# A nanobody against a Bacillus DUF1292 protein

The starting design is a 120-residue nanobody that sits against a DUF1292 domain-containing protein from Bacillus, using all three binding loops (CDRs) and a little of its framework. Every structure and binding outcome here is computed, and none has been tested experimentally.

Target: MKFYEVNEPYYALIKAKNDENAMTIYTDVVADDDGGLSEEITEVTEAYATIIYSRVNGEDNNVIPVKEVLEHLTNEEEMVLVIDGSLL

Starting design: QLQLVESGGGLVQPGGSLRLSCEASGFIFSIDLFGWYRQAPGKQRELVAYILTEYITGYADSVKGRFTISRDNAKNTVYLQMNSLRPEDTAIYYCAKIKIGSSPGEVKYWGKGTPVTVSS

The predicted pose of the binder on its target:
């Protein structure tokens, strides 16, 4: 499993098998490809993705448990780890 | 075919509770972003809650603290638990597959809707 970051037009951090799958997931979940997605998508290390994902939280003391962070990063399921929070 | 089917709507008194369900078929459910919208008579559809994961959810200010969105990937179902219901929550509730920043006009996959009436 690989990890991908997109900063524009909407932020996302994605776990996917390859860059083609990551772009499909981005367009299904985040935003349509306006012609720049292939240039915006960047592969990142698992260590980088782990640090970013571990910082996801709501209000105080509502963090993802360490064991769940590790499970989500290491399992064989594609998923979106982080998205732009501006939807609402 | 990609389908969304809502259920659980009905008539309830103010202060009551309802649980809406949305069964999804034909989607890759575990990676899809879902939302609940509502439309009152004469108004536009509005997003009331969305869910990607149990840690990535959001709520409209008008429903925060009263509504809870959840999902059960094993059942391909998204839920909306509605507590402390008010007459202004009266609307048709729609489940949708959505994207970040999308408006109701940009949503491609809607359920048929389930009516909720909050009235004495």
């Amino acid at each position: 499993m690989k990890f991908y970051e997109v900063n524009e037009p909407y932020y996302a951090l994605i776990k996917a098998k390859n860059d083609e799958n990551a772009m499909t997931i981005y367009t299904d979940v985040v935003a349509d490809d306006d012609g720049g997605l292939s240039e915006e998508i960047t592969e990142v290390t698992e260590a980088y993705a782990t640090i970013i994902y571990s910082r996801v939280n709501g209000e105080d003391n509502n963090v993802i448990p360490v064991k769940e962070v590790l499970e989500h990063l290491t399992n064989e399921e594609e998923m979106v780890l982080v998205i732009d929070g501006s939807l609402l | 075919q990609l389908q969304l089917v809502e259920s659980g709507g009905g008539l309830v008194q103010p202060g009551g509770s309802l649980r809406l369900s949305c069964e999804a078929s034909g989607f890759i459910f575990s990676i899809d972003l879902f939302g609940w919208y509502r439309q009152a008579p004469g108004k536009q559809r509005e997003l009331v809650a969305y869910i990607l994961t149990e840690y990535i959810t959001g709520y409209a200010d008008s429903v925060k603290g009263r509504f809870t969105i959840s999902r059960d990937n094993a059942k391909n179902t998204v839920y909306l638990q509605m507590n402390s219901l008010r007459p202004e929550d009266t609307a048709i509730y729609y489940c949708a597959k959505i994207k970040i920043g999308s408006s109701p006009g940009e949503v491609k996959y809607w359920g048929k809707g389930t009516p909720v009436t909050v009235s004495s």

Numbering runs sequentially along each chain, without an antibody scheme. In CDR3, the binder's Lys97, Lys99 and Ile100 follow the target's acidic stretch from Thr27 to Asp32. CDR2 covers hydrophobic target residues, including Val80, Ile83 and Leu87, while CDR1 rests on target Ile25 and Met79. Each trial mutates the current lead, the best binder design so far.

## CDR3 and the CDR2 flank

Does changing lysine 99 to threonine make a better binder? No, it is predicted to be comparable, and the starting design stays. Threonine keeps the packing on target Val29 and Val30 but loses a salt bridge to target Asp32 and a hydrogen bond to the target's Thr27 backbone. In this design, those links seem dispensable.

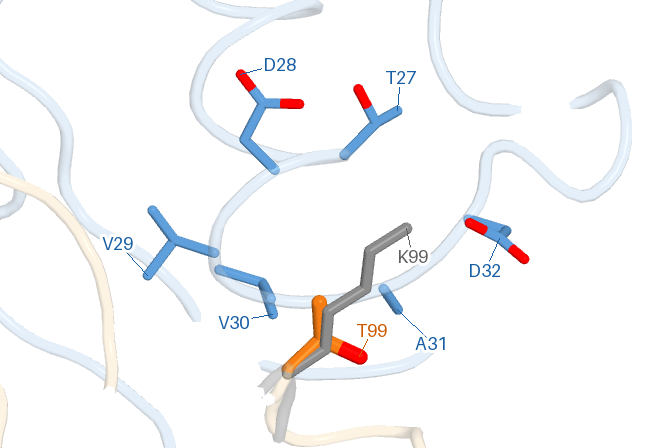
Lysine 99 to threonine beside target Thr27 to Asp32, with the old side chain gray, the new one orange and target residues blue. Dashes in these pictures mark polar contacts in a single prediction; the discussion ignores those that don't recur across predictions.

In which direction do isoleucine 56 to asparagine and isoleucine 100 to glycine push binding? Predicted binding stays about level, and neither is kept. Both positions lose hydrophobic packing around target Ile83, though Gly100 retains one backbone hydrogen bond. New contacts, including a salt bridge from binder Lys97 to target Asp28, may compensate.

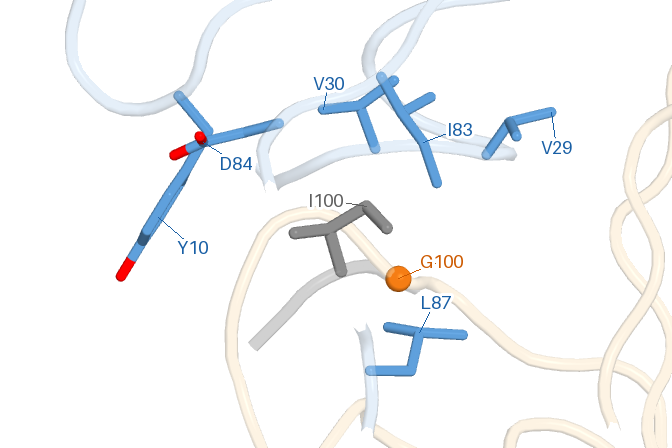
Isoleucine 100 to glycine, with target Tyr10, Val29, Val30, Ile83 and Leu87.

Does lysine 97 to tyrosine weaken the binder? Yes, it is predicted weaker and is dropped. Lysine donates a hydrogen bond to the backbone of target Asp28, and its charge probably suits that acidic spot better than an aromatic ring. The variant has no reliable modeled position, so this explanation is tentative.

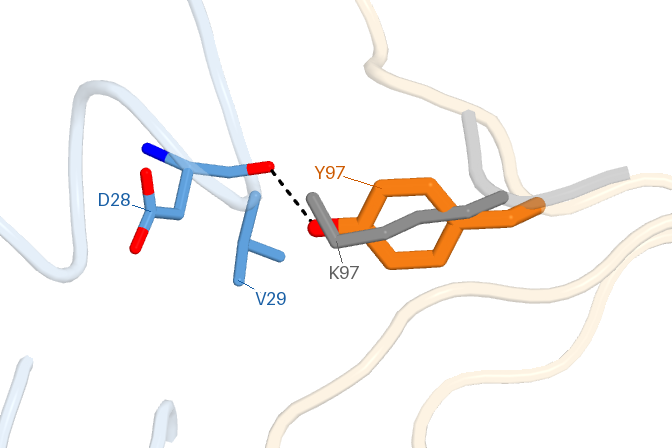
Lysine 97 to tyrosine, with target Asp28 and Val29.

Is tyrosine 55 to methionine with isoleucine 98 to tryptophan a downgrade from the current lead? Yes, a large predicted one. Binder Tyr55 lies against target Ile64 and Pro65 and hydrogen-bonds to target Glu68, a bond methionine cannot replace. Tryptophan might also crowd a spot where isoleucine only grazes the target. The variant cannot be placed confidently, and either mutation could be responsible.

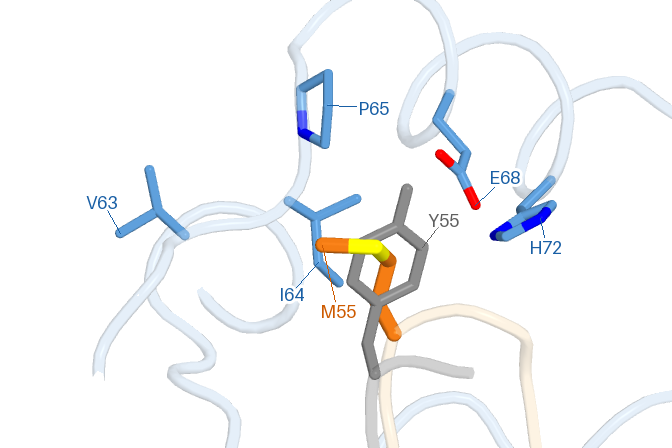
Tyrosine 55 to methionine, with target Ile64, Pro65 and Glu68.

Is binding lower or higher after lysine 108 to glutamate? It is predicted higher, and Glu108 joins the current lead. Lysine has no steady contact and glutamate only brushes target Asp28, so direct contacts do not explain the gain. The loop may settle differently: binder Ile98 now meets target Leu87 and binder Ile100 meets target Asp84, although other contacts lapse.

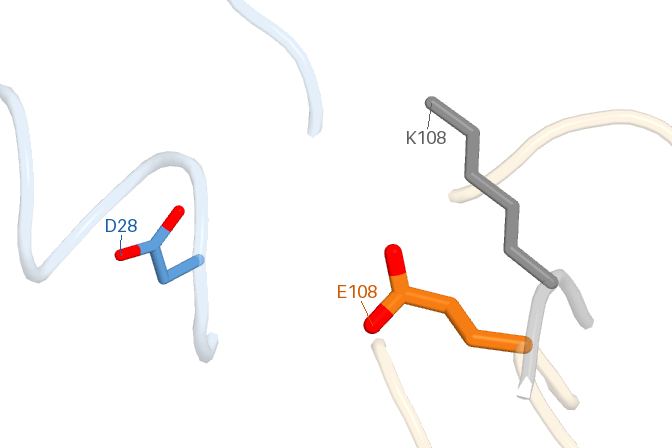
Lysine 108 to glutamate, with target Asp28.

## CDR1 and CDR3 side by side

Should we expect isoleucine 31 to tyrosine and isoleucine 100 to arginine to leave binding intact? No, predicted binding becomes far worse, and the pair is dropped. Binder Ile31 rests on target Val29 and Met79, and binder Ile100 sits among target Tyr10, Ile83 and Leu87. Extra bulk or charge may fit these greasy surfaces poorly, but no dependable arrangement emerges to show how.

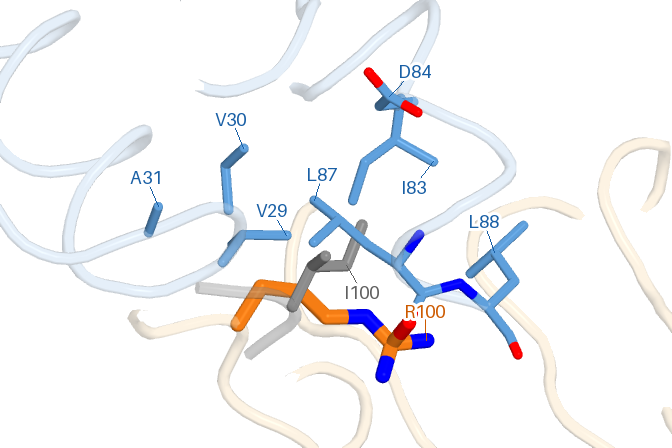
Isoleucine 100 to arginine, with target Val30, Ile83, Asp84 and Leu87.

Does isoleucine 28 to arginine with glutamate 106 to proline give a better binder? Yes, it is predicted better, and both carry forward. Binder Arg28 forms a salt bridge with target Glu78, where isoleucine has no lasting contact. Position 106 only skims target Leu87 before and after. The bridge is a plausible explanation, but proline could also help by stiffening CDR3.

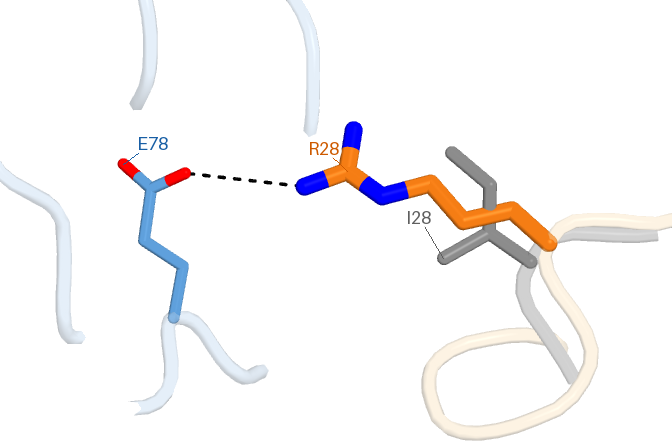
Isoleucine 28 to arginine, with target Glu78.

Which way does isoleucine 98 to methionine move binding? Hardly anywhere in the prediction, so isoleucine stays. Both side chains lean on target Leu87, which appears content with either hydrophobic partner.

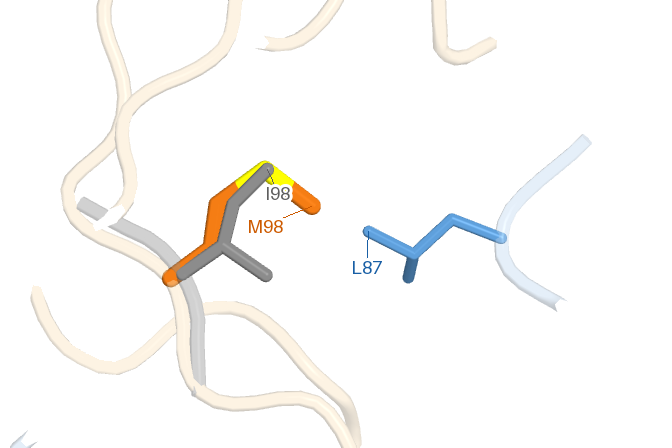
Isoleucine 98 to methionine, with target Leu87.

Does lysine 99 to threonine weaken the current lead? Yes, this time predicted binding is far weaker, and lysine stays. It holds target Thr27 and Asp32 as before and also touches target Ala31, while the threonine variant finds no convincing placement. The contacts do not explain the contrast with the first trial, but a mutation tolerated in one background can evidently be costly in another.

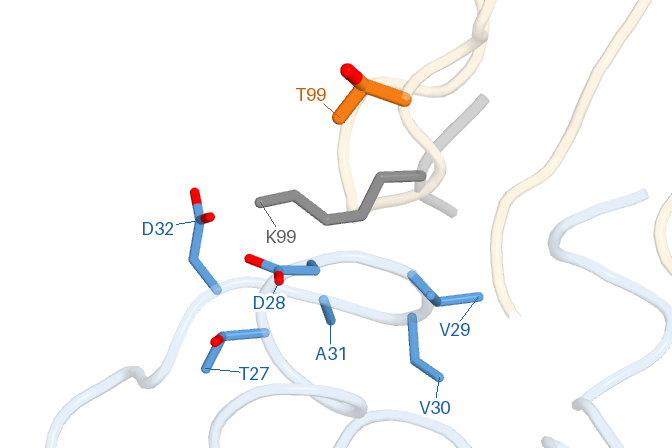
Lysine 99 to threonine, with target Thr27 to Asp32.

Should leucine 33 to methionine with proline 106 to leucine count as a downgrade? Yes, it is a predicted step down. Both new side chains turn glancing contact with target Leu87 into real packing, and Met33 also presses on target Ile83. However, binder Gly101 loses its backbone hydrogen bond to target Asp32, which may outweigh the extra packing.

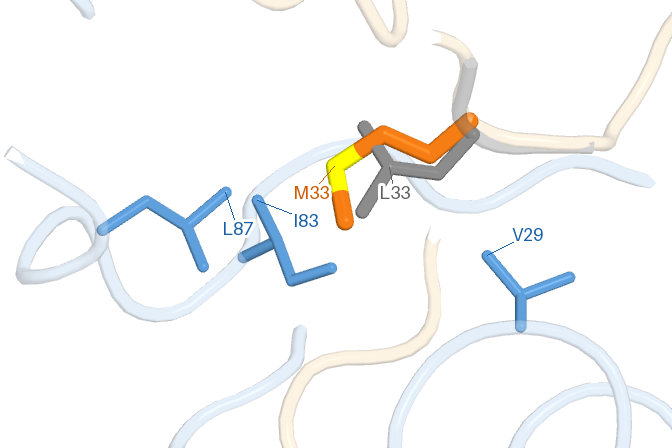
Leucine 33 to methionine, with target Val29, Ile83 and Leu87.

## Around the target's Asp28 and Asp32

Does binding fall or rise after glycine 101 to aspartate? It is predicted to fall sharply, so glycine stays. Glycine pairs its backbone with those of target Val30 and Asp32. Aspartate touches target Ala31 but keeps only the Val30 bond. A negative side chain probably sits poorly near this acidic stretch, and the loop may need glycine's flexibility.

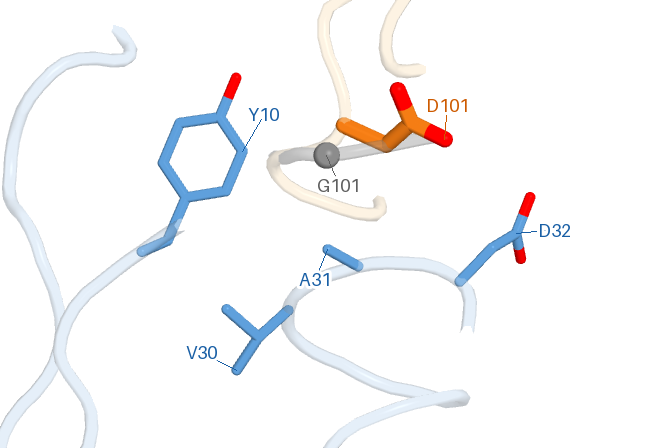
Glycine 101 to aspartate, with target Tyr10, Val30, Ala31 and Asp32.

Will aspartate 32 to glutamine in the binder leave binding intact or change it? It changes predicted binding for the better and enters the current lead. The aspartate only brushes target Asp28 and Val29, whereas glutamine hydrogen-bonds to that Asp28. A neutral amide likely helps by offering a donor in place of a like charge, even though binder Glu108 now sits near target Asp32.

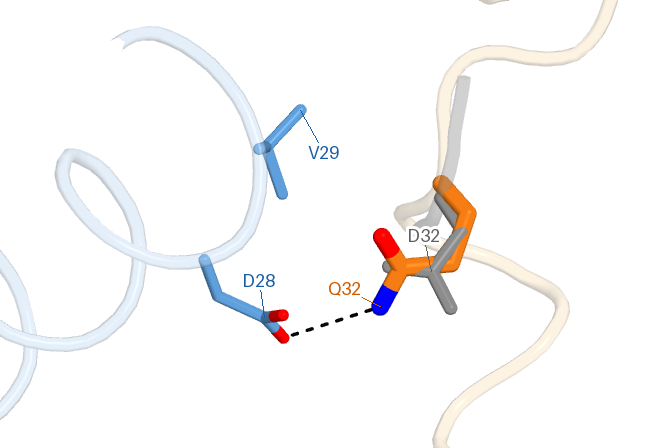
Binder aspartate 32 to glutamine, with target Asp28 and Val29.

Is the binder better with glutamine 32 to glutamate and proline 106 to aspartate? No, it is predicted far worse. The hydrogen bond from position 32 to target Asp28 disappears, as do both backbone bonds from binder Gly101, although Asp106 gains packing on target Leu87. Two added negative charges near an acidic surface are a plausible cause, with their shares unknown.

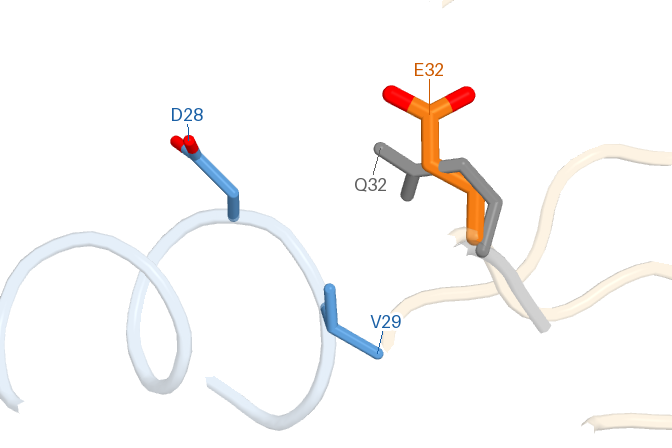
Glutamine 32 to glutamate, with target Asp28 and Val29.

Where does lysine 99 to tyrosine push binding? Steeply downward in the prediction, so it is not kept. Tyrosine spreads along target Thr27 to Asp32 and adds hydrogen bonds. Yet the salt bridge to target Asp32 goes, along with binder Gly101's backbone bond to that residue. Broader contact apparently cannot make up for those losses in this background.

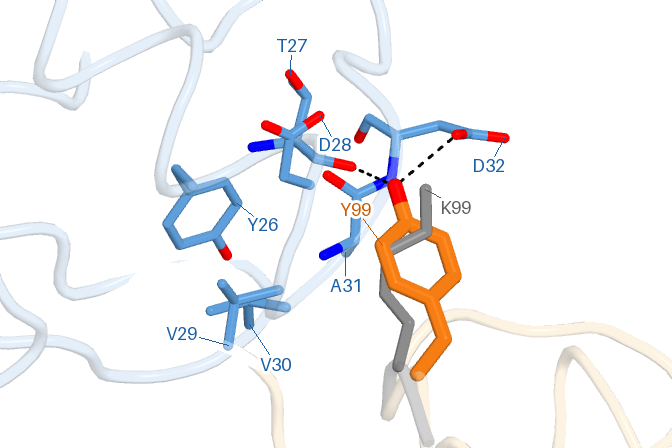
Lysine 99 to tyrosine, with target Tyr26 to Asp32.

## The target's Met79 strand and the CDR3 core

Does threonine 53 to methionine make a weaker binder? Yes, predicted binding drops, and threonine stays. Threonine sits lightly beside target Met79 and Val80, while methionine reaches target Tyr53 and lies against Met79. Binder Tyr59 meanwhile loses contact with target Glu59, suggesting that the longer side chain shifts CDR2.

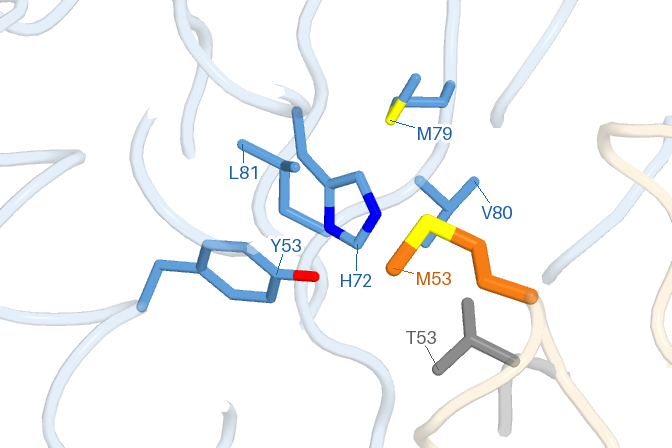
Threonine 53 to methionine, with target Tyr53, Met79 and Val80.

Would isoleucine 98 to glycine with lysine 99 to arginine be a downgrade? Yes, a large predicted one, and neither is kept. Arginine preserves lysine's salt bridge and hydrogen bond, but glycine gives up the packing on target Leu87, and binder Gly101 loses its bond to target Asp32. A looser CDR3 could be the cause, though the two mutations cannot be separated here.

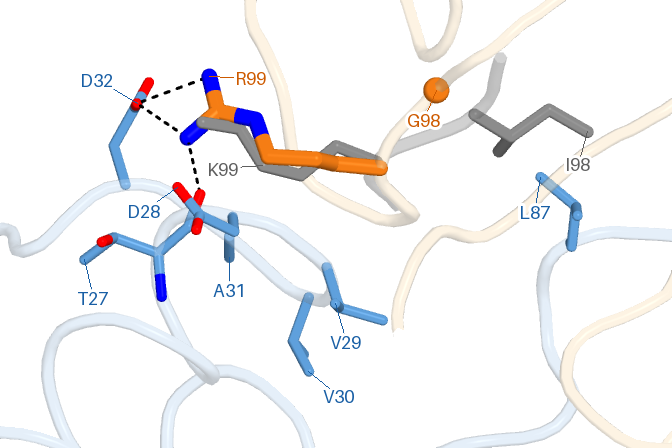
Isoleucine 98 to glycine and lysine 99 to arginine, with target Thr27 to Asp32 and Leu87.

## What this target wants

The best design in the series carries Arg28, Gln32, Pro106 and Glu108. It is predicted to bind far better than the start, with a confidently modeled interface.

Final design: QLQLVESGGGLVQPGGSLRLSCEASGFRFSIQLFGWYRQAPGKQRELVAYILTEYITGYADSVKGRFTISRDNAKNTVYLQMNSLRPEDTAIYYCAKIKIGSSPGPVEYWGKGTPVTVSS

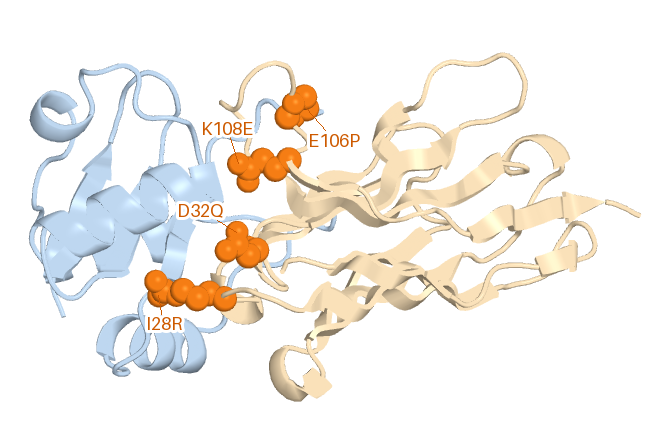
The final complex, with the target pale blue, the binder pale orange and side chains that differ from the start as orange spheres.

The predictions favor a CDR3 that pairs its backbone with target Val30 and Asp32, with glycine at binder position 101 and lysines at 97 and 99 facing the target's aspartates. Lys99 is replaceable by threonine in the starting design, but not in the later lead. In CDR1, they favor a neutral hydrogen-bond donor at 32, and arginine at 28 together with proline at CDR3 position 106. Glutamate is preferred to lysine at 108, for unclear reasons.

Binder Leu47, Tyr50, Leu52, Ile98 and Ile100 supply hydrophobic cover for target Val80, Ile83, Leu87 and Leu88, while binder Tyr55 offers both a ring and a hydrogen bond near target Glu68. Methionine is tolerated at 98, as is glycine at 100 in one early pairing.

The predictions argue against acidic side chains at binder positions 32 and 101, tyrosine at 97 or 99, and methionine at 53. Above all, they disfavor extra packing that comes at the expense of Gly101's backbone bonds.